A glutamate on one helix of the target, a xylose isomerase-like TIM barrel domain-containing protein from Bacillus sp. UMB0893, sat cupped by the loop backbone of the starting nanobody.

Target sequence: MYGLFTAQNQNWFEDIVRPLNLPLAYDISHAFISFKGDNRLLLEQIEKLDSYIQYFHVVDSKGQQHDGLQLGTGKINWEPILPFLMNRPYIYEINLKDITAAVEMYESHLYLLHLSKHTYF

Starting nanobody: QVQLVESGGGLVQAGGSLRLSCAASGFTHGIGFYAWYRQAPGKEREWVAAIFGGTGGTKYADSVKGRFTISRDNAKNTVYLQMNSLKPEDTAVYYCYVLKNNEYWGQGTQVTVSA

Predicted structure:
Amino acid sequence: MYGLFTAQNQNWFEDIVRPLNLPLAYDISHAFISFKGDNRLLLEQIEKLDSYIQYFHVVDSKGQQHDGLQLGTGKINWEPILPFLMNRPYIYEINLKDITAAVEMYESHLYLLHLSKHTYF
Amino acid sequence: QVQLVESGGGLVQAGGSLRLSCAASGFTHGIGFYAWYRQAPGKEREWVAAIFGGTGGTKYADSVKGRFTISRDNAKNTVYLQMNSLKPEDTAVYYCYVLKNNEYWGQGTQVTVSA
């Protein structure tokens, strides 16, 4: 199920998700792009959908397109999002140029781990 | 045995420059999260800059953007912090930090910026 909500489809929550108690997969980078790189709107949507989100897709973006960036190298503000990630599964969706570039996924994990060690929840 | 040894600290006048080095030994590869932290007297330690050892991506605290540059020499396994346009508020002990399987901290190097 798509977890992406934009300003143009705000009624999907009230018309579909809430009435059906619909479990969602939430793509953080796709949502960030749909909000034109607005971190405040991204966080507000995650907060609104929190109880419906079963798992996240995580990848970074500069806010304009699907860049597939290593976490920490785009413009998503991961720090306030981290509490929502800690208690459920998430999948790294980094755009790998070849299989030996799995280093981007590992270093994305280290970035989130660093935030978890140095941010109090 | 992993060791991080910082060097390059000292006393400098405001507007001046310093280059910090962190020689890392005991690692078998350069992949990881490398950073500089600093701690002024009576304040909490704060993150300053980071570089990803494998991919080369960098990130900076707002207070140092445009003035500080983090870099890493893979062959020497050394992380650098070039500090330009130094201000008295940059006075602190600067610590090298590496995150891989574990966290590793250096012993720190003092930077003092006089007015």
């Amino acid at each position: 199920m798509y977890g992406l909500f934009t300003a143009q489809n705000q009624n999907w929550f009230e018309d579909i998700v809430r009435p059906l108690n619909l479990p969602l997969a939430y793509d953080i980078s796709h949502a960030f792009i749909s909000f034109k790189g607005d971190n405040r709107l991204l966080l507000e949507q995650i907060e609104k959908l929190d109880s419906y989100i079963q798992y996240f897709h995580v990848v970074d973006s500069k806010g304009q397109q699907h860049d597939g960036l290593q976490l920490g190298t785009g413009k998503i503000n991961w720090e306030p999002i981290l509490p929502f990630l800690m208690n459920r599964p998430y999948i790294y969706e980094i755009n790998l140029k070849d299989i030996t570039a799995a280093v981007e996924m590992y270093e994305s994990h280290l970035y989130l781990l660093h935030l978890s060690k140095h941010t109090y929840f | 045995q992993v060791q991080l040894v910082e060097s390059g600290g000292g006393l400098v006048q405001a507007g001046g420059s310093l280059r910090l080095s962190c020689a890392a030994s005991g690692f078998t590869h350069g992949i990881g999260f490398y950073a500089w932290y600093r701690q002024a007297p009576g304040k909490e330690r704060e993150w300053v800059a980071a570089i990803f050892g494998g991919t080369g991506g960098t990130k900076y605290a707002d207070s140092v953007k445009g003035r500080f540059t983090i870099s890493r020499d893979n062959a020497k396994n050394t992380v650098y912090l070039q500090m330009n346009s130094l201000k008295p508020e940059d006075t602190a002990v600067y610590y090298c930090y590496v995150l891989k399987n574990n966290e590793y901290w250096g012993q720190g190097t003092q930077v003092t910026v006089s007015a």

Every outcome and contact here reflects how a structure prediction model saw the interface; nothing was measured in a lab. Residues are numbered sequentially along each chain, not by an antibody scheme.

That glutamate, target Glu107, hydrogen-bonded to the backbone of binder Gly32 in CDR1 and Gly53, Gly54 and Thr55 in CDR2. Around it, binder Ile31 and Phe52 covered the helix and an adjoining loop. Farther along, binder Phe33, Tyr37 and Leu99 met target His114, while binder Tyr97, Glu103 and Trp105 gathered at target His118. This design was the first baseline, the running best on which each trial was built and against which it was compared.

Trial 1, His29Ser, ranked about level with the baseline. Neither side chain at this CDR1 position kept up any contact with the target, which probably explains the indifference. Binder Tyr97 picked up packing against target His118, but the substitution was not kept.

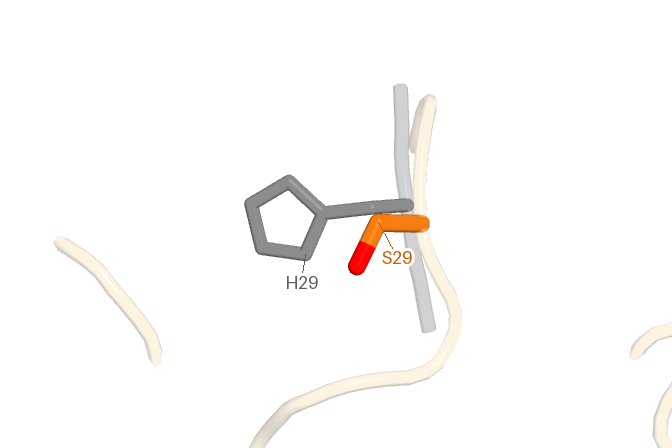
His29Ser, with the old side chain in gray and the new in orange; target residues, blue in the close-ups, are too distant to be drawn here. The close-ups each come from a single predicted structure, whose polar contacts are dashed; the text follows the consensus of the predictions, so the two can differ.

Trial 2, Gly32Asn/Phe33Trp/Lys100Tyr, was disfavored by the calculation. Binder Gly32 had bonded to target Glu107 and Phe33 had rested on target Tyr111 and His114, whereas Lys100 in CDR3 only grazed the helix. The variant could not be placed reliably, so its contacts are unknown. Enlarging adjacent CDR1 residues may have crowded the interface.

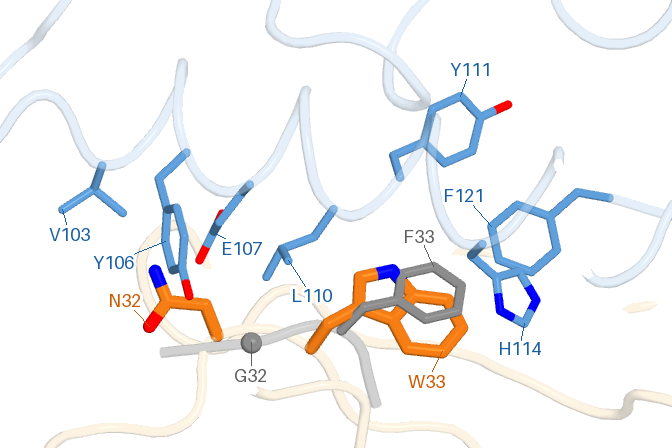
Phe33Trp and Gly32Asn near target Glu107, Leu110, Tyr111 and His114.

With Phe52Val/Tyr97Asn in trial 3, predicted binding was weaker. The ring of binder Phe52 had spanned target Gln70, Thr73, Glu107 and Tyr111, and Tyr97 in CDR3 had hydrogen-bonded to target His118. No dependable arrangement emerged for the variant. Both replacements plausibly lacked the reach of the aromatics, though their effects cannot be separated.

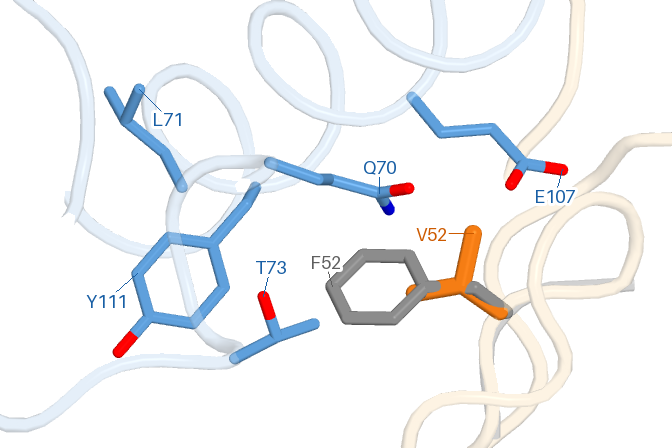
Phe52Val, laid onto the earlier design's pose, with target Gln70, Thr73, Glu107 and Tyr111.

Trial 4 introduced Phe52Leu/Gly54Lys and ranked lower. The model was unsure where this variant sat. Leucine preserved the hydrophobic character of binder Phe52 but not its flat face. Lysine might seem a natural partner for target Glu107, yet Gly54 had engaged it through the backbone, and a side chain there may have disturbed the turn.

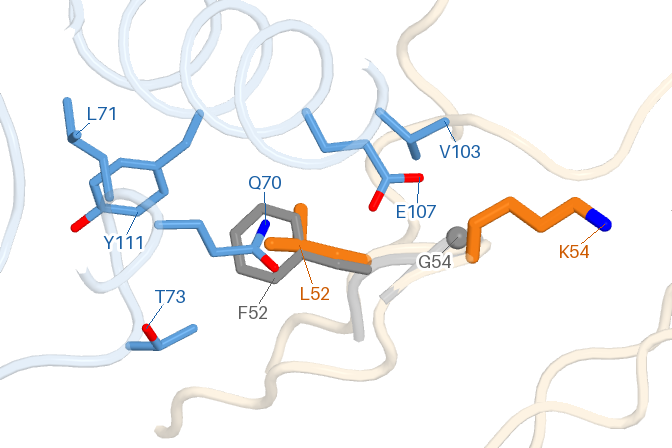
Phe52Leu and Gly54Lys beside target Gln70, Val103, Glu107 and Tyr111.

Thr55Lys, in trial 5, left predicted binding essentially unchanged. The binder's threonine had hydrogen-bonded to target Gln70 and Glu107. Lysine gave up those bonds and formed a salt bridge with target Glu104, while binder Phe52 added contact with target Gly72. The gains and losses apparently cancelled, and the starting design remained the baseline.

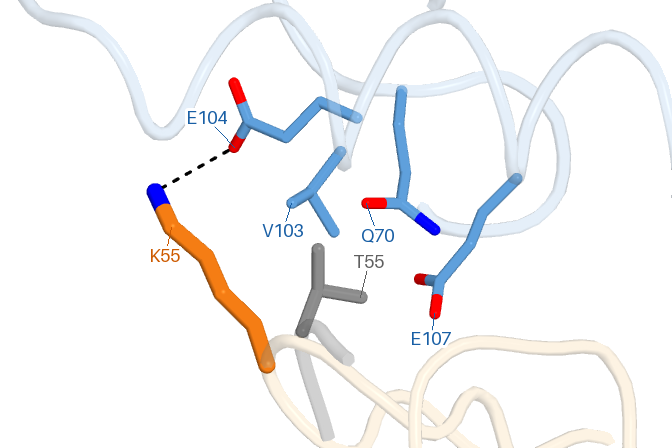
Thr55Lys among target Gln70, Val103, Glu104 and Glu107.

Thr55Val, in trial 6, was favored by the calculation and entered the baseline. Valine resembles threonine with a methyl in place of the hydroxyl. It lost the side-chain hydrogen bonds but still lay against target Gln70 and kept the backbone bond to Glu107; binder Phe52 again reached target Gly72. Perhaps the hydroxyl's bonds had not repaid the cost of removing it from water.

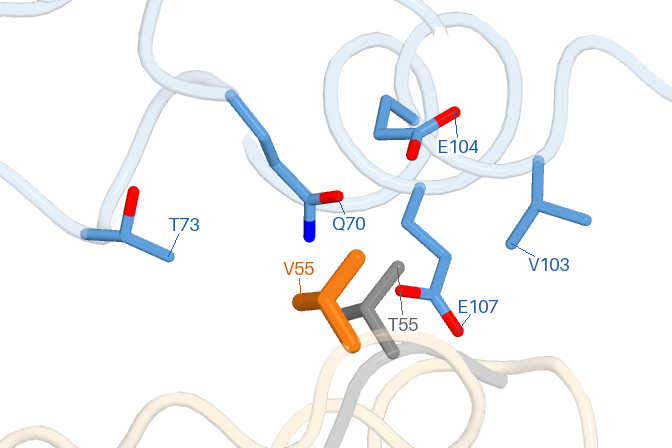
Thr55Val among target Gln70, Thr73, Glu104 and Glu107.

In trial 7, Gly32Ser/Gly53Asn/Gly57Leu made the modelled interaction much weaker. Binder Gly32 and Gly53 had offered their backbones to target Glu107, and Gly57 had just brushed target Thr73. The variant found no convincing position. Glycine permits close approach and unusual backbone angles, so added side chains may have distorted the cup around the glutamate.

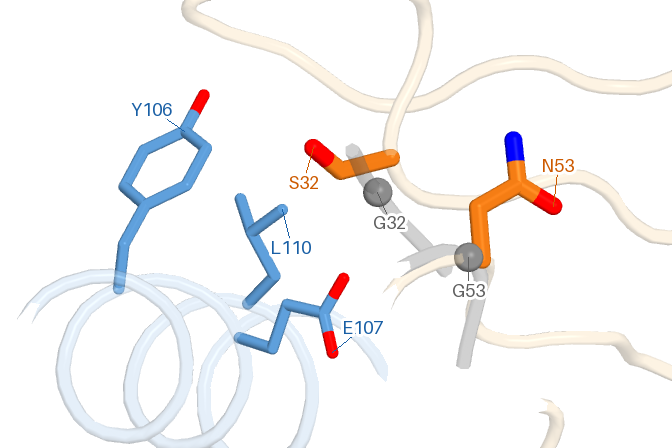
Gly32Ser and Gly53Asn next to target Tyr106, Glu107 and Leu110.

Trial 8, Phe33Gln/Gly53Pro, ranked far lower. Its placement was too uncertain to read contacts from, but chemistry suggests a cost for each substitution. Glutamine removed the binder ring that had covered target Tyr111 and His114. Proline has no backbone NH, so it could not donate a hydrogen bond to target Glu107.

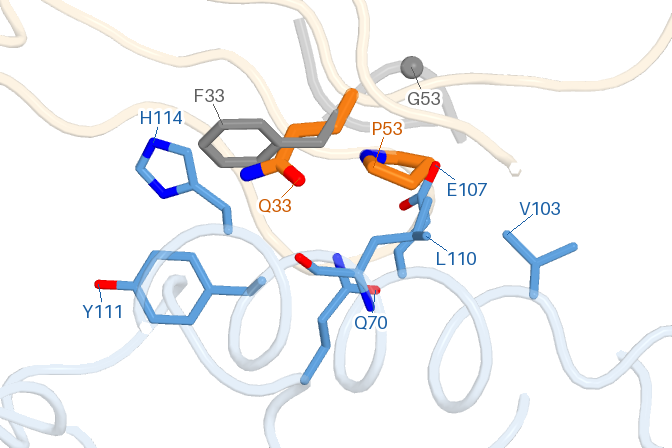
Phe33Gln and Gly53Pro, overlaid on the earlier pose, with target Glu107, Tyr111 and His114.

Predicted binding was stronger with Gly32Ala/Phe33Tyr in trial 9, and both were carried forward. Binder Tyr33 retained the ring contacts with target Tyr111 and His114 and added a hydrogen bond to that histidine. Ala32 only skimmed target Glu107 and Leu110, and the backbone bonds from binder positions 32 and 53 to the glutamate disappeared. The tyrosine may have outweighed a cost from alanine, but it was not tested alone.

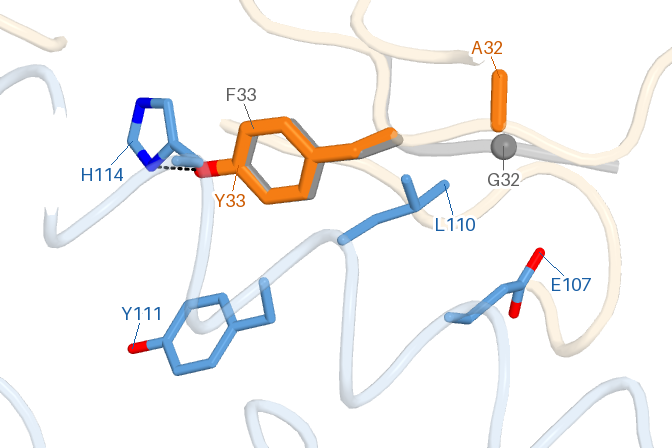
Phe33Tyr and Gly32Ala facing target Glu107, Leu110, Tyr111 and His114.

Trial 10 combined Tyr33Leu/Val55Lys/Glu103Arg and was strongly disfavored by the calculation. No trustworthy complex resulted. Leucine took away the binder's ring and hydrogen bond at target His114, and lysine replaced the valine beside target Gln70 and Glu104. Binder Glu103 had touched target Lys117 and bonded to His118, so arginine there may have brought like charges together.

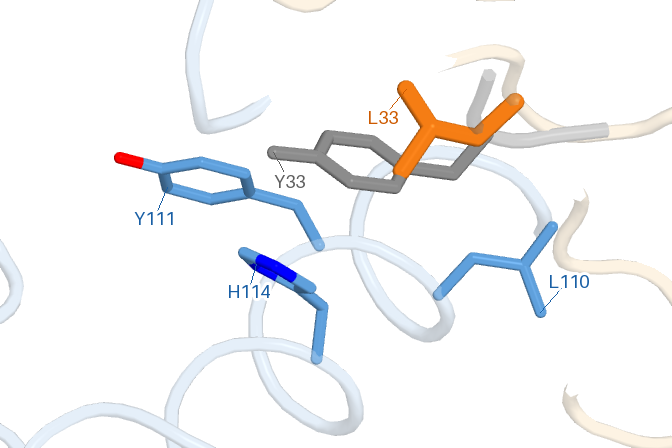
Tyr33Leu, placed on the earlier pose, with target Leu110, Tyr111 and His114.

Trial 11 combined Ile31Val/Val55Tyr/Gly57Asn and ranked higher, becoming the baseline. Binder Val31 held the same target residues as isoleucine: Val103, Tyr106 and Glu107. Tyr55 left target Gln70 and lay across Lys97, Val103 and Glu104; its backbone bond to Glu107 was lost, while that of binder Gly53 returned. Asn57 settled against target Thr73. Broader CDR2 packing is a reasonable explanation, although no single substitution can take the credit.

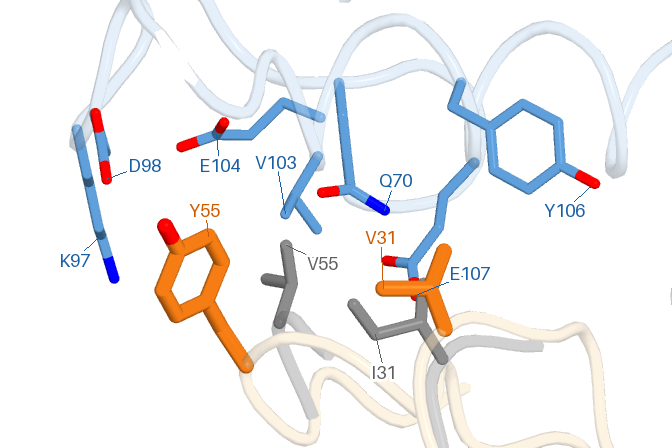
Val55Tyr and Ile31Val with target Lys97, Val103, Glu104, Tyr106 and Glu107.

After Val31Thr/Tyr97Phe/Leu99Asp in trial 12, predicted binding was far weaker. Binder Leu99 had nestled among target Leu110, Leu113 and His114, a largely nonpolar patch likely to suit aspartate poorly. Threonine also added polarity at a packing position, and phenylalanine lacked the hydroxyl for bonding to target His118. These remain inferences, since the variant had no reliable placement.

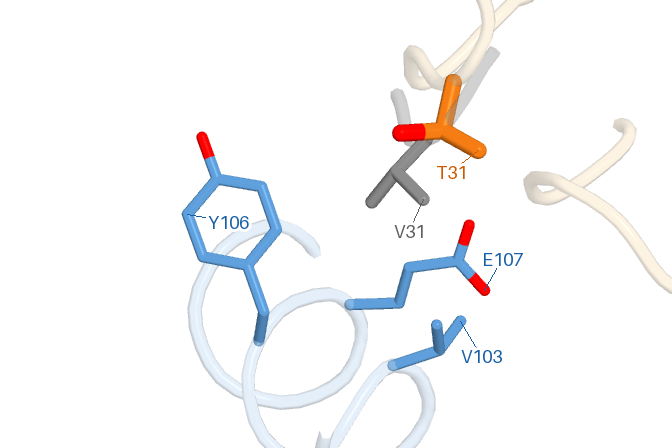
Val31Thr, superposed on the earlier pose, with target Val103, Tyr106 and Glu107.

Val31Arg/Gly54Asp/Leu99Ala ranked far below the baseline in trial 13. With the new geometry unresolved, only the old contacts offer clues. Arginine was probably bulky for the spot against target Val103 and Tyr106, aspartate would have put negative charge beside target Glu107, and alanine would have covered less of target Leu110 and Leu113.

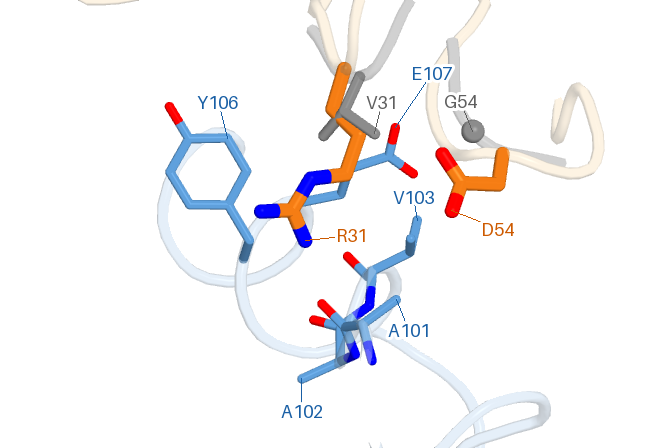
Val31Arg and Gly54Asp, set on the earlier pose, near target Val103, Tyr106 and Glu107.

Trial 14, Lys100Leu, made no appreciable difference to the ranking and was not retained. Like lysine, leucine at this CDR3 position made only glancing contact with target Tyr106 and Leu110. A hydrophobic side chain seemingly offered little where it could not pack closely.

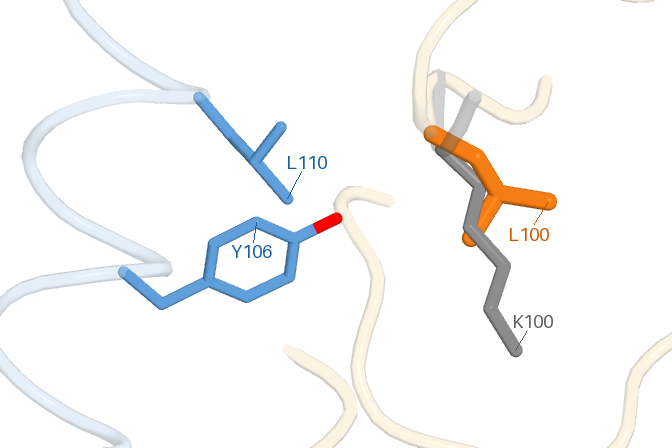
Lys100Leu near target Tyr106 and Leu110.

With His29Asp/Ala32Gly in trial 15, the modelled interaction got stronger, and both joined the baseline. Restoring binder Gly32 restored its backbone hydrogen bond to target Glu107, while Asp29, like histidine, had no lasting contact. The recovered bond is the more direct explanation, though a longer-range effect of the new charge cannot be excluded.

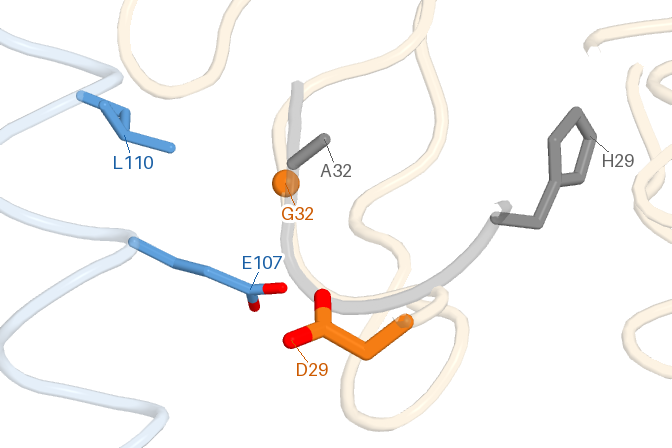
Ala32Gly and His29Asp with target Glu107 and Leu110.

Trial 16, Leu99Phe, ranked much lower. Binder Phe99 still touched target Leu110, Leu113 and His114 and extended to Lys117. Binder Tyr37 and Tyr97 gained contacts with target His114, while binder Lys59 came away from target Tyr111. The contacts do not account for so large a drop; the bigger, stiffer ring may simply have fitted less well.

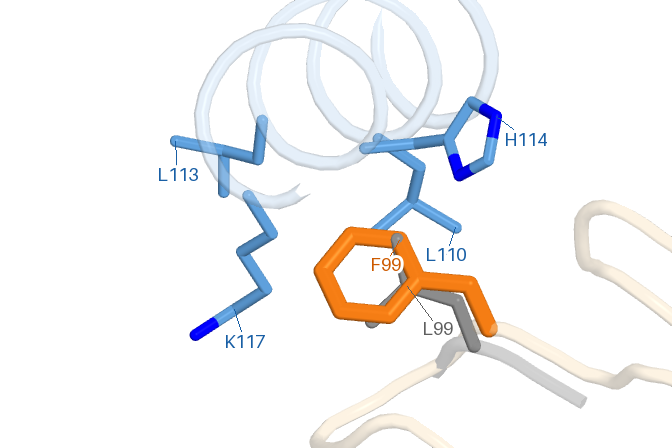
Leu99Phe against target Leu110, Leu113, His114 and Lys117.

In trial 17, Gly32Asp/Tyr33Arg/Leu99Phe was heavily disfavored by the calculation. The model could not settle on a binding geometry. The phenylalanine had already been costly alone, so the share of the CDR1 substitutions is unclear. Aspartate may have repelled target Glu107, and arginine removed the ring that had leaned on target His114.

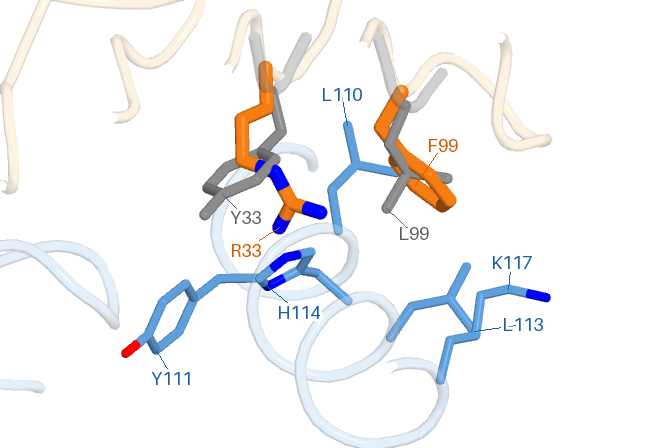
Leu99Phe and Tyr33Arg, mapped onto the earlier pose, with target Leu110, Tyr111, Leu113 and His114.

Tyr55Lys/Lys59Tyr gave much weaker predicted binding in trial 18. Binder Lys55 formed a salt bridge with target Glu104 but no longer covered Lys97 and Val103. Tyr59 in CDR2 reproduced lysine's contacts with target Gly72 and Tyr111. Elsewhere, binder Phe52 lost target Gly72 and Thr73, and binder Tyr37 lost its bond to target His114. New contacts, including a salt bridge from binder Glu103 to target Lys117, apparently did not compensate.

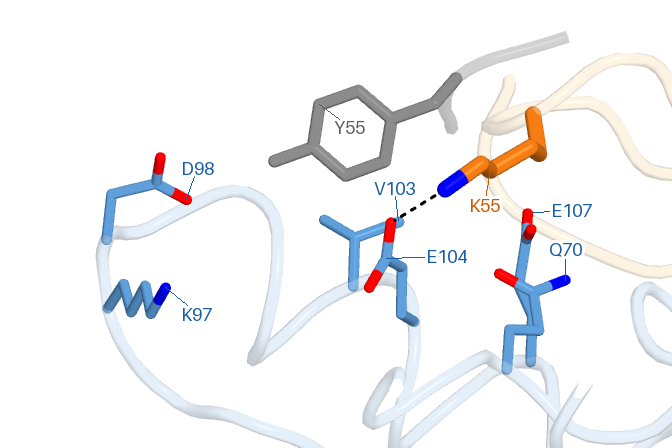
Tyr55Lys among target Lys97, Val103, Glu104 and Glu107.

Trial 19, Phe52Gln/Tyr55Glu, greatly weakened the modelled interaction. Binder Phe52 had bridged target Gly72 and Thr73 to Glu107 and Tyr111, and Tyr55 had covered the patch around target Val103. The variant's position was uncertain. Polar side chains probably could not replace that packing, and glutamate may have been repelled by target Glu104.

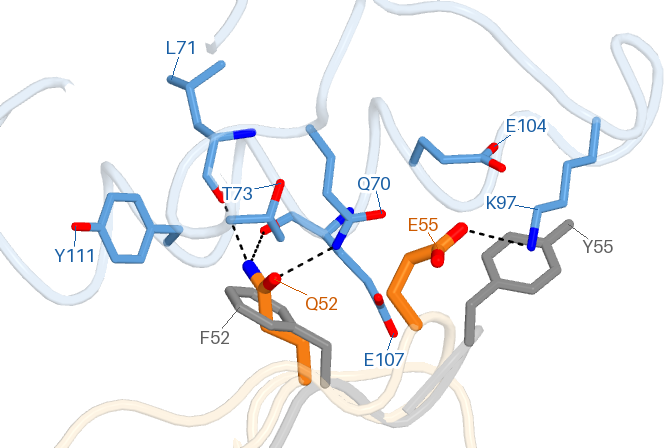
Phe52Gln and Tyr55Glu, laid over the earlier pose, with target Thr73, Lys97, Glu104, Glu107 and Tyr111.

The best design overall came from trial 15 and differed from the start by His29Asp/Ile31Val/Phe33Tyr/Thr55Tyr/Gly57Asn. It ranked far higher than the starting nanobody, and its interface was predicted with moderate confidence.

Final sequence: QVQLVESGGGLVQAGGSLRLSCAASGFTDGVGYYAWYRQAPGKEREWVAAIFGGYGNTKYADSVKGRFTISRDNAKNTVYLQMNSLKPEDTAVYYCYVLKNNEYWGQGTQVTVSA

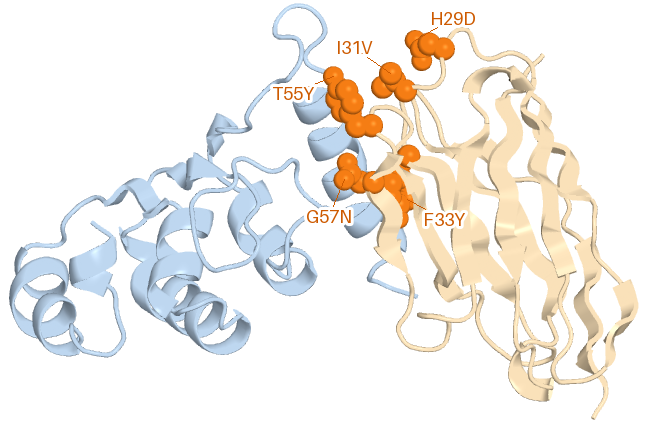
The whole final complex, with the target in pale blue, the binder in pale orange and side chains that differ from the start as orange spheres.

Against this target, the predictions favored a binder that met Glu107 with backbone, using glycines at positions 32, 53 and 54. Alanine at 32 was tolerated alongside Tyr33, but every other replacement of these glycines ranked lower, always in combination with further substitutions. Around that center, the preferred designs had valine or isoleucine at binder position 31 and phenylalanine at 52. At binder position 55 they favored uncharged packing: valine outranked threonine on its own, tyrosine arrived in a favored combination with Val31 and Asn57, and a lysine salt bridge brought no gain.

Farther along the helix, the predictions favored phenylalanine or tyrosine at binder position 33 against target His114, and leucine at 99 on target Leu110 and Leu113. Binder Tyr37 supported the contact at His114, and binder Tyr97, Glu103 and Trp105 held target His118, although none was varied alone. Single substitutions at binder positions 29 and 100 mattered little. The calculations argued most directly against enlarging Leu99 to phenylalanine and, through combined substitutions, against stripping aromatic rings from the interface, putting charge on the leucine patch, or placing acidic side chains near target Glu104 and Glu107.